# A helical minibinder against a death-on-curing toxin

The starting design is an 82-residue minibinder with four helices. Its target is a bacterial type II toxin-antitoxin system toxin of the death-on-curing family.

Target sequence: MEVKFLDIARVKMIHEDSIAKNGGDFGIRDPGLLESAVLTPQQKFSGNYLHTNIYQMAAAYLFHLCKNHPFVDGNKRVAAMTAIIFLDVNGIETTATNEQLYELVIRVASETIEKSEIAAFFQEHSKPTT

Starting binder sequence: MISEEEVDEFFSSAPYGLKVLAILLAVHIIIEEGKDAEHGERLLEEAEAYLEKMREEGDPSYESLRRLLNRVRRELERMKRR

In silico complex, binder last:
């Protein structure tokens, strides 16, 4: 199965929806850091993905959007939603409780979790939607 | 690439629990910044409305989100004392 990725426009769409519904200021703080965070999950070396499974790719979205802080507001929310949407569109339902997801995002934002641990979380708390 | 329609479909079908989660993350940011407690309170009122819908529908996530919302509300109240 070929992995579907989010581009900058889709991540901006997710951000705008989050700000509209949940508040904060619109705007991109650093377009270069946004592009970097959005392109990293699909990065290849010698024809192979650097993130070797879909859970590592989801973790890369969450980790880099949160840490790069590309938007004025809402980076944590966008990072979480982007990762979840990525998994969902690729046929993977996130089964973690909302409390578990909340705590995961807080740990990412407070820099107390590594990218590999985020990937392990998604792998443990997901199932195919078919 | 993931399409606009696929993102829209996700948002239109998103469960109430995920909406509550997004709101609570927004309130968490308000608490960390120590500003705009009034906005945090309005967000919690919105989250309460979704949570009530979850209770009415028998959503199995209700209890865990009720506990989380209560915890976030207490944190917001403590922020107002700073």
């Amino acid at each position: 199965m070929e992995v579907k990725f989010l581009d900058i426009a889709r991540v901006k769409m997710i951000h705008e929806d989050s700000i509209a519904k949940n508040g904060g200021d619109f705007g991109i703080r650093d377009p270069g850091l946004l592009e970097s965070a959005v392109l990293t999950p699909q990065q290849k070396f010698s024809g192979n993905y650097l993130h070797t499974n879909i859970y590592q790719m989801a973790a890369a979205y969450l980790f880099h959007l949160c840490k790069n802080h590309p938007f004025v507001d809402g980076n944590k929310r966008v990072a979480a939603m982007t990762a979840i949407i990525f998994l969902d569109v690729n046929g993977i339902e996130t089964t973690a409780t909302n409390e578990q997801l909340y705590e995961l995002v807080i740990r990412v934002a407070s820099e107390t979790i590594e990218k590999s641990e985020i990937a392990a979380f998604f792998q443990e708390h997901s199932k195919p939607t078919t | 690439m993931i399409s606009e329609e696929e993102v829209d479909e996700f948002f239109s079908s998103a469960p109430y629990g995920l909406k509550v989660l997004a709101i609570l993350l927004a309130v968490h940011i308000i608490i960390e910044e120590g500003k705009d407690a009034e906005h945090g309170e309005r967000l919690l009122e919105e989250a309460e409305a979704y949570l009530e819908k979850m209770r009415e529908e028998g959503d199995p996530s209700y209890e865990s989100l009720r506990r989380l919302l209560n915890r976030v509300r207490r944190e917001l109240e403590r922020m107002k004392r700073r």

The binder's N-terminal loop runs alongside the target's K4, F5 and L6, and helix 1 lies against the target's M13, M81 and I85. Helix 2 crosses the target's R77 and Y102, while helices 3 and 4 reach the target near N22 and N98, respectively.

All structures and binding changes here come from computer prediction, not from experiments. Each trial makes substitutions in the best binder so far, the incumbent, and is compared with it.

## The N-terminal loop and helix 1

Trial 1. What does I2→E + E6→R do at the binder's N-terminal end?

Result: Predicted affinity is far lower, and the incumbent stays. Binder I2 normally nestles against the target's F5, L6, F86 and V89, while binder E6 forms a salt bridge with target K4. The variant has no reliable pose. A charge in a hydrophobic site and a positive group facing lysine are both plausible causes.

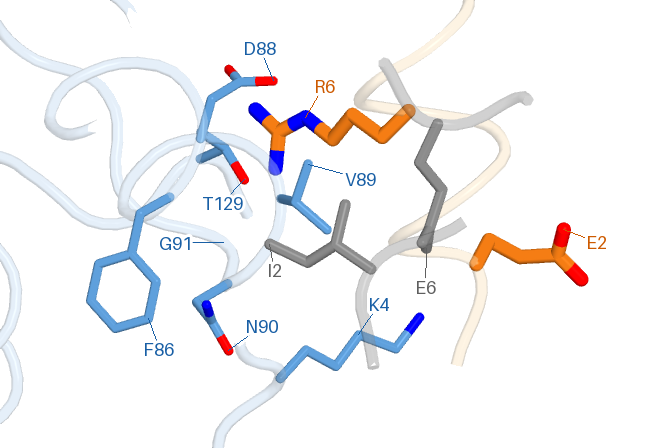
I2→E + E6→R laid onto the earlier design's pose near target K4, F86 and V89, with old side chains gray, new ones orange and target residues blue. Throughout, dashed lines are the polar contacts of just the one model drawn; a bond that most other predictions lack is treated as absent in the text.

Trial 2. How does the binder fare with the smaller side chains of I2→V + F10→A?

Result: The pair is expected to hurt badly and is dropped. Valine trims binder I2 only a little, whereas alanine removes the ring that binder F10 lays on target M81, I84, I85 and D88. That makes F10→A the likelier cause, though the complex cannot be modelled with confidence.

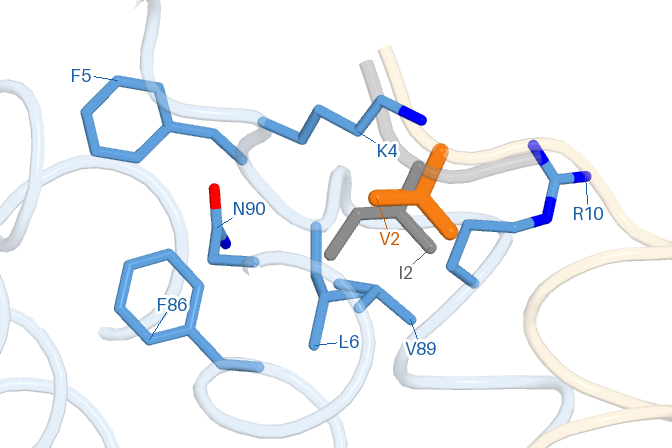
I2→V beside target F5, L6, F86 and V89.

## Helix 2 and its surroundings

Trial 3. What happens with L18→R in helix 2?

Result: The modelled interaction gets weaker, so leucine stays. Binder L18 rests on target M81, and with arginine the binder's placement becomes uncertain. A charged side chain probably suits this nonpolar contact poorly.

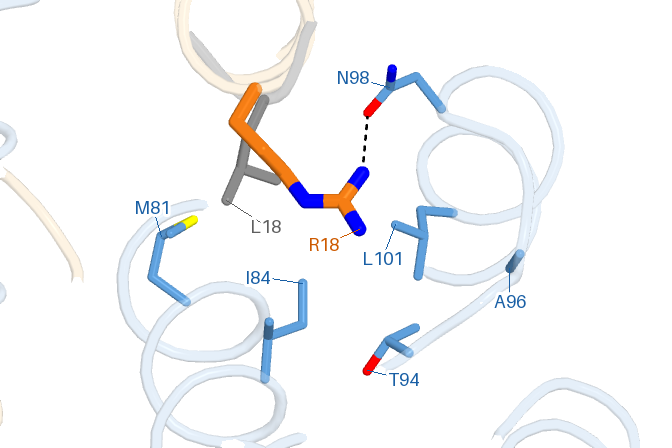
L18→R near target M81, I84 and L101.

Trial 4. What about L24→Q, further along the same helix?

Result: It is predicted to be harmful and is not kept. Binder L24 lies against the ring of target Y102. Glutamine is similar in size but polar, so it may cover the ring less well, although there is no dependable pose to confirm this.

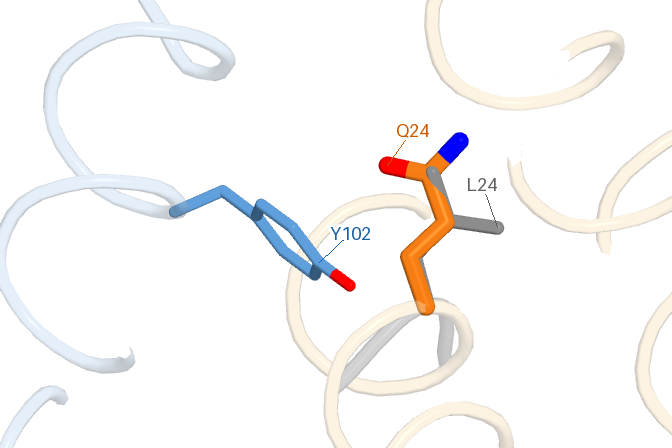
L24→Q next to target Y102.

Trial 5. What is the effect of H28→I + E46→W, on helices 2 and 3?

Result: By the model, this variant is much less likely to bind, and it is discarded. Binder H28 hydrogen-bonds to target Y102 and touches target I106, while binder E46 only grazes target K21. Isoleucine cannot make that hydrogen bond, but with no clear pose, the bulky tryptophan is also a suspect.

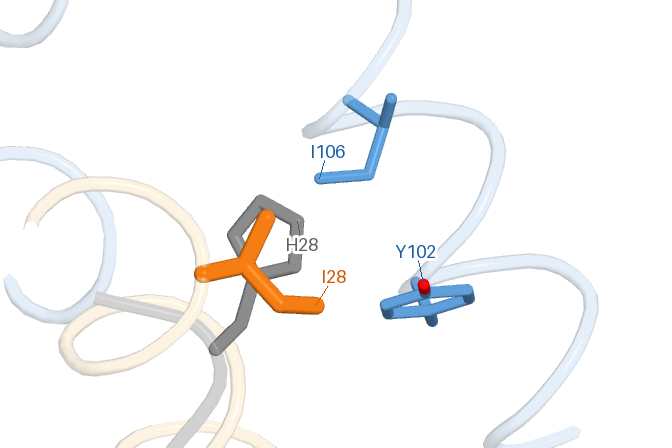
H28→I beside target Y102 and I106.

## Around the target's N-terminal segment

Trial 6. Does reversing a charge in helix 1 with E4→K matter?

Result: The change is predicted to be harmless but no help, and the incumbent stays. Lysine leans on target M13 just as binder E4 does, suggesting that charge matters little here. Elsewhere, binder E33 is no longer close to the like-charged target D73, without evident benefit.

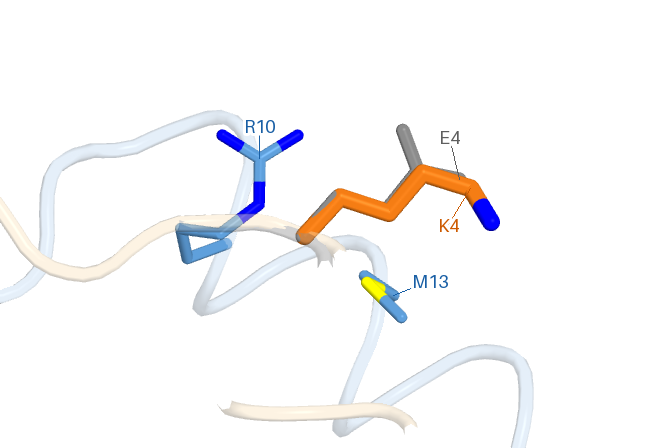
E4→K near target R10 and M13.

Trial 7. How does M1→Q + L18→K, in the N-terminal loop and helix 2, compare?

Result: Predicted affinity is lower, and the pair is set aside. Binder M1 ordinarily touches target F5, L6 and D7, but the variant cannot be placed reliably. Lysine repeats the positive charge tried at binder position 18 in trial 3, which could be enough to explain the loss.

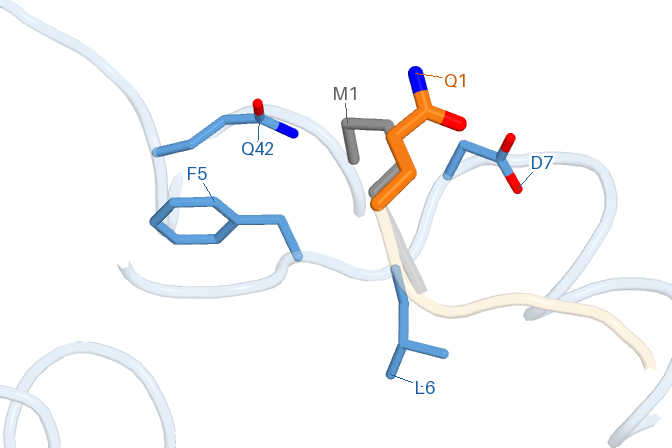
M1→Q near target F5, L6 and D7.

Trial 8. What comes of E4→D + L65→Y, on helices 1 and 4?

Result: Together they are expected to hurt, so neither is kept. In the incumbent, binder E4 meets target M13 and binder L65 meets target N98; the variant's pose is uncertain. Since position 4 accepts lysine, crowding by the tyrosine is a reasonable guess, but the shorter aspartate could also contribute.

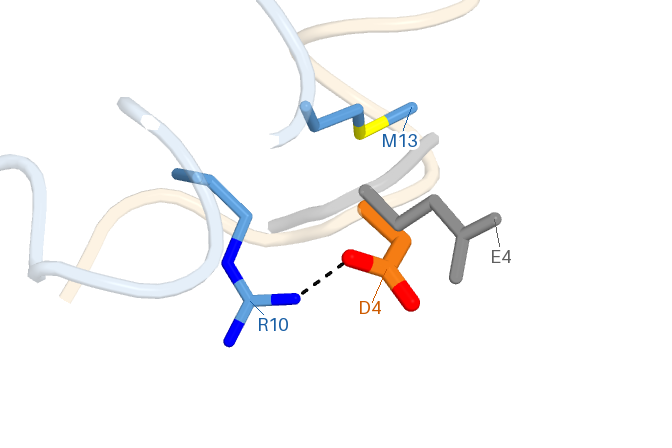
E4→D near target R10 and M13.

## The face toward the target's K76 and R77

Trial 9. What does D8→E + A22→I do, enlarging a side chain in each of helices 1 and 2?

Result: The modelled interaction gets much stronger, and the variant becomes the incumbent. Binder D8 hardly reaches target M13, but the longer glutamate settles against it. Binder A22 only brushes target N22 and R77, whereas isoleucine packs against target R77 and M81. Binder F11 also shifts from target I85 to M81, and binder K19 no longer sits close to the like-charged target K21. Better filling of the interface probably explains the gain, though neither substitution is tested alone.

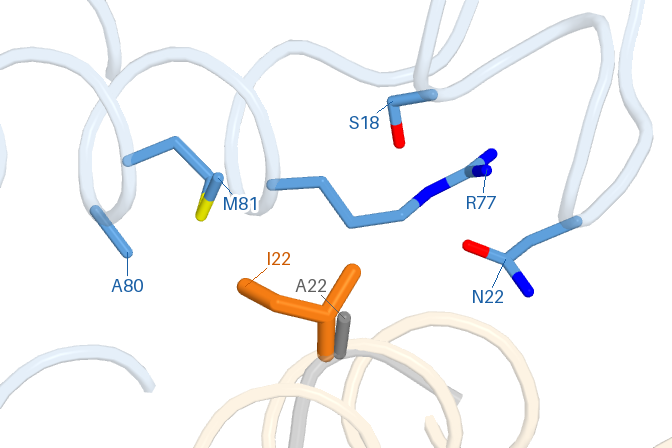
A22→I among target N22, R77 and M81.

Trial 10. What follows from E4→T + A26→R, on the same two helices?

Result: The pair is predicted to be very harmful and is dropped. Threonine keeps the contact with target M13 and adds a hydrogen bond to target R10. Binder A26 sits against target R77, so arginine there brings like charges together, and binder L43 loses touch with target N22. Repulsion and crowding at position 26 are the likeliest explanation.

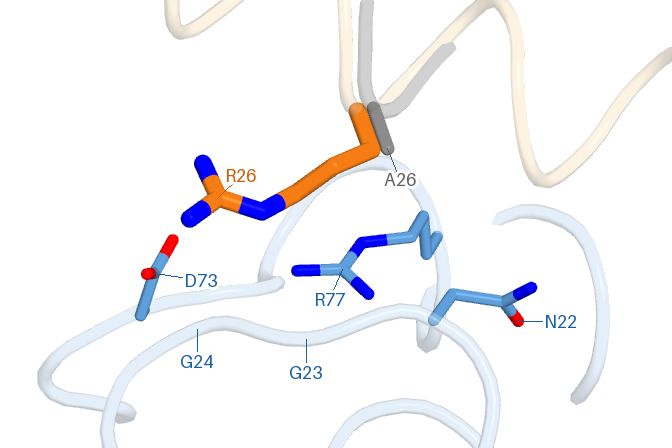
A26→R near target G23, D73 and R77.

Trial 11. How does I29→D, in helix 2, change things?

Result: Predicted affinity is higher, and D29 joins the incumbent. Binder I29 simply lies against target K76, while aspartate forms salt bridges with target K76 and R77. This positive patch appears to prefer a charged partner to a hydrophobic one.

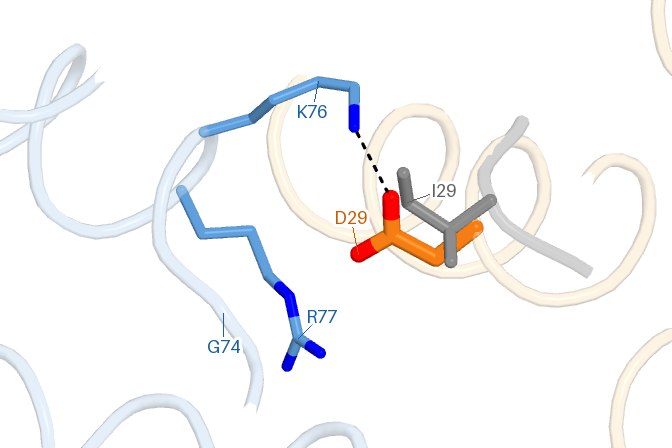
I29→D beside target K76 and R77.

## Helix 3 and the interface rim

Trial 12. Does E46→V in helix 3 make a difference?

Result: The modelled interaction is about the same, so the incumbent stays. Neither glutamate nor valine holds a steady contact with the target, which fits a position outside the interface.

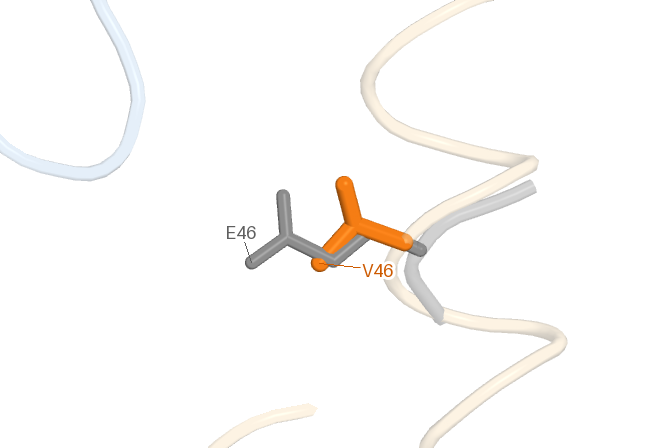
E46→V, with no target residue close enough to be drawn.

Trial 13. And H39→F, in the same helix?

Result: No real change in affinity is predicted, and histidine is retained. Binder H39 touches target G23, and phenylalanine reaches target N22 as well. An added contact does not necessarily improve a design.

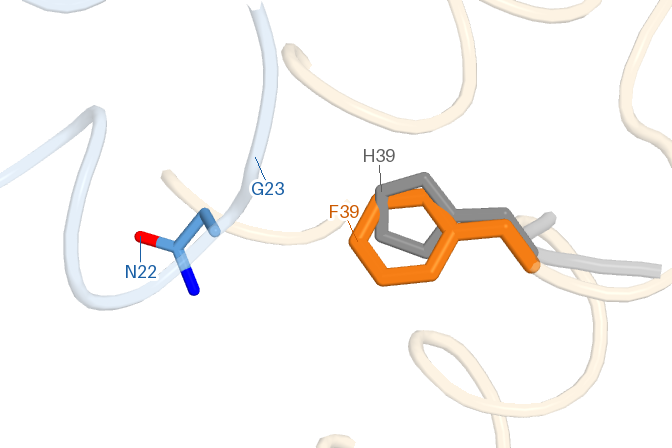
H39→F next to target N22 and G23.

Trial 14. What does E4→P + E32→L do, removing an acid from each of helices 1 and 2?

Result: By the model, the variant is about as likely to bind, and it is not adopted. Proline touches target R10 as well as M13. Leucine gives up binder E32's salt bridge to target K76, and binder D29 loses its bridge to target R77. The remaining bridge from D29 to target K76 may be sufficient.

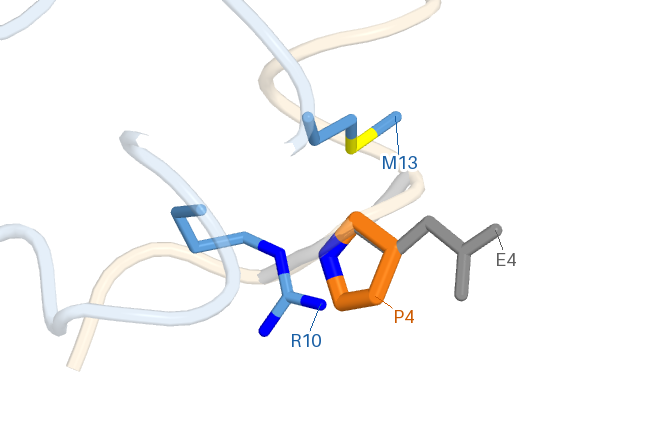
E4→P near target R10 and M13.

## Around the target's M81 and N98

Trial 15. What is the outcome of F10→G + L21→R, on helices 1 and 2?

Result: The pair is expected to hurt and is discarded. Of binder F10's broad contact with target M81, I84, I85 and D88, glycine keeps only a faint touch on M81. Arginine preserves binder L21's contacts with target L101 and Y102 and adds a hydrogen bond to target N98. As in trial 2, the missing ring is the likelier cause.

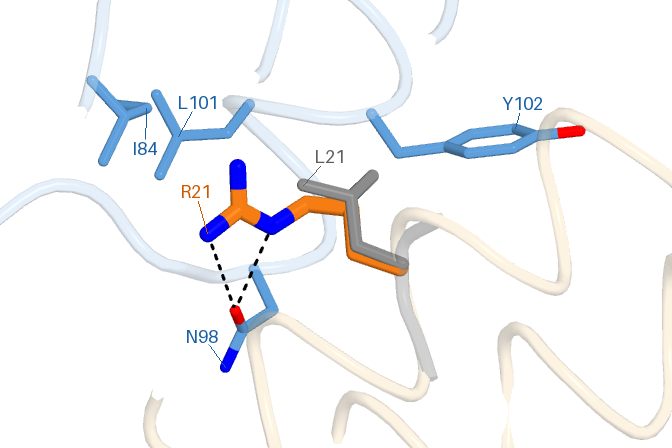
L21→R among target N98, L101 and Y102.

Trial 16. How does the binder respond to E4→W + L18→S, again on helices 1 and 2?

Result: The modelled interaction gets weaker, and the incumbent stays. Tryptophan touches target R10 as well as M13, but serine loses binder L18's contact with target M81. Binder F10 also comes off M81, and binder I2 and V7 lose target F86 and I85, respectively. Every replacement tried for L18 is polar or charged and appears in a poorer design, suggesting a need for hydrophobic bulk.

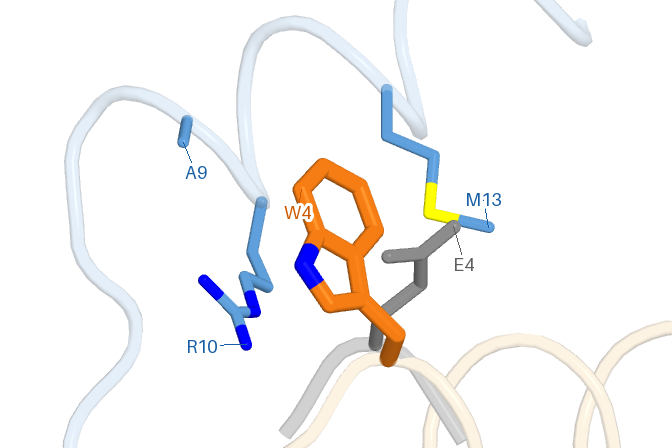
E4→W near target A9, R10 and M13.

Trial 17. What about M1→E + S61→E, in the N-terminal loop and helix 4?

Result: The pair is predicted to be helpful, and both substitutions enter the incumbent. Binder S61 scarcely reaches target N98, whereas glutamate lies against target T97 and N98 and hydrogen-bonds to the side chain and backbone of N98. Binder E1 trades methionine's packing on target F5, L6 and D7 for a contact with target K4 and a backbone hydrogen bond to F5. Either substitution, or both, could supply the gain.

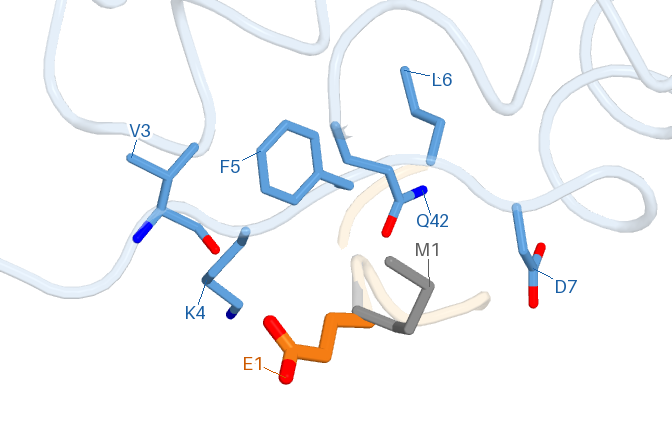
M1→E alongside target K4, F5, L6 and D7.

## The N-terminal contacts and outer helices

Trial 18. What happens when I2→V + E46→S shortens side chains in the N-terminal loop and helix 3?

Result: Predicted affinity is essentially unchanged, so the incumbent stays. Valine loses target F86 but keeps binder I2's other contacts, including the backbone hydrogen bond to target F5. Binder E6 slips off target V89, and S46 has no stable target contact. This tolerance for valine, albeit in a later design, points to F10→A as the problem in trial 2.

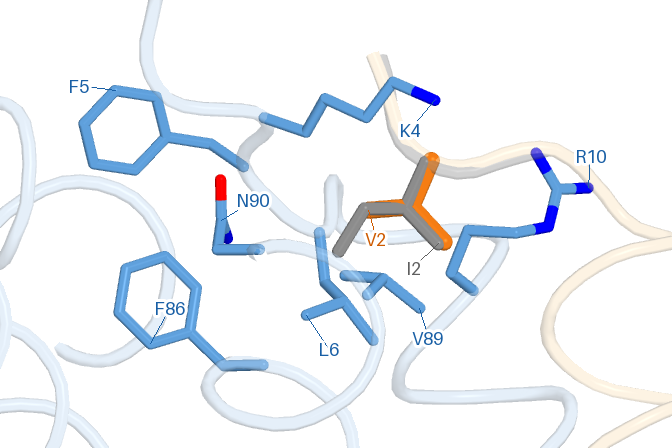
I2→V beside target F5, L6, F86 and V89.

Trial 19. What does F11→Y + R71→F do, on helices 1 and 4?

Result: The pair is expected to make little difference and is not kept. Tyrosine retains binder F11's contacts with target D17 and M81 but loses I14. Phenylalanine gives up binder R71's salt bridge to target E103, which therefore seems dispensable.

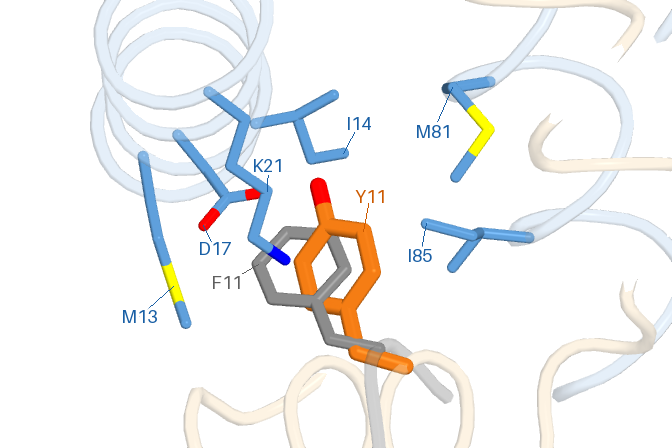
F11→Y near target I14, D17 and M81.

## What this target wants from a binder

The best design is the incumbent from trial 17, carrying M1→E + D8→E + A22→I + I29→D + S61→E. Its interface is modelled with confidence, and its predicted affinity is far higher than that of the starting design.

Final binder sequence: EISEEEVEEFFSSAPYGLKVLIILLAVHDIIEEGKDAEHGERLLEEAEAYLEKMREEGDPEYESLRRLLNRVRRELERMKRR

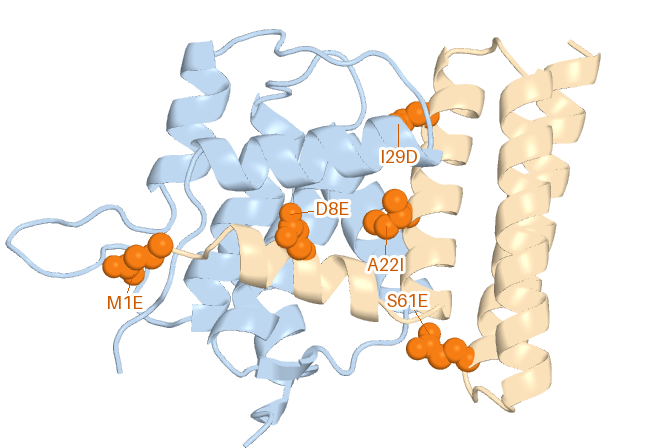
The whole final complex, with the target pale blue, the binder pale orange and the side chains that differ from the start as orange spheres.

The predictions favor hydrophobic cover around target M81, from a large ring at binder position 10, leucine at 18 and probably isoleucine at 22. At target Y102, they favor leucine at binder position 24 and, less certainly, a hydrogen-bonding histidine at 28. Binder position 2 appears to suit a branched hydrophobic residue, either isoleucine or valine.

Among polar contacts, the clearest predicted preference is aspartate at binder position 29, whose salt bridge to target K76 persists in the final model. Glutamates at binder positions 1, 8 and 61 are also favored, though only as members of pairs. Binder positions 4, 11, 32, 39, 46 and 71 each accept at least one alternative with little predicted effect.

The predictions argue against stripping the ring from binder position 10, putting polar or charged residues at 18 or 24, and placing a large positive side chain at 26, next to target R77. They also caution against adding a charge at binder position 2 while reversing the one that faces target K4.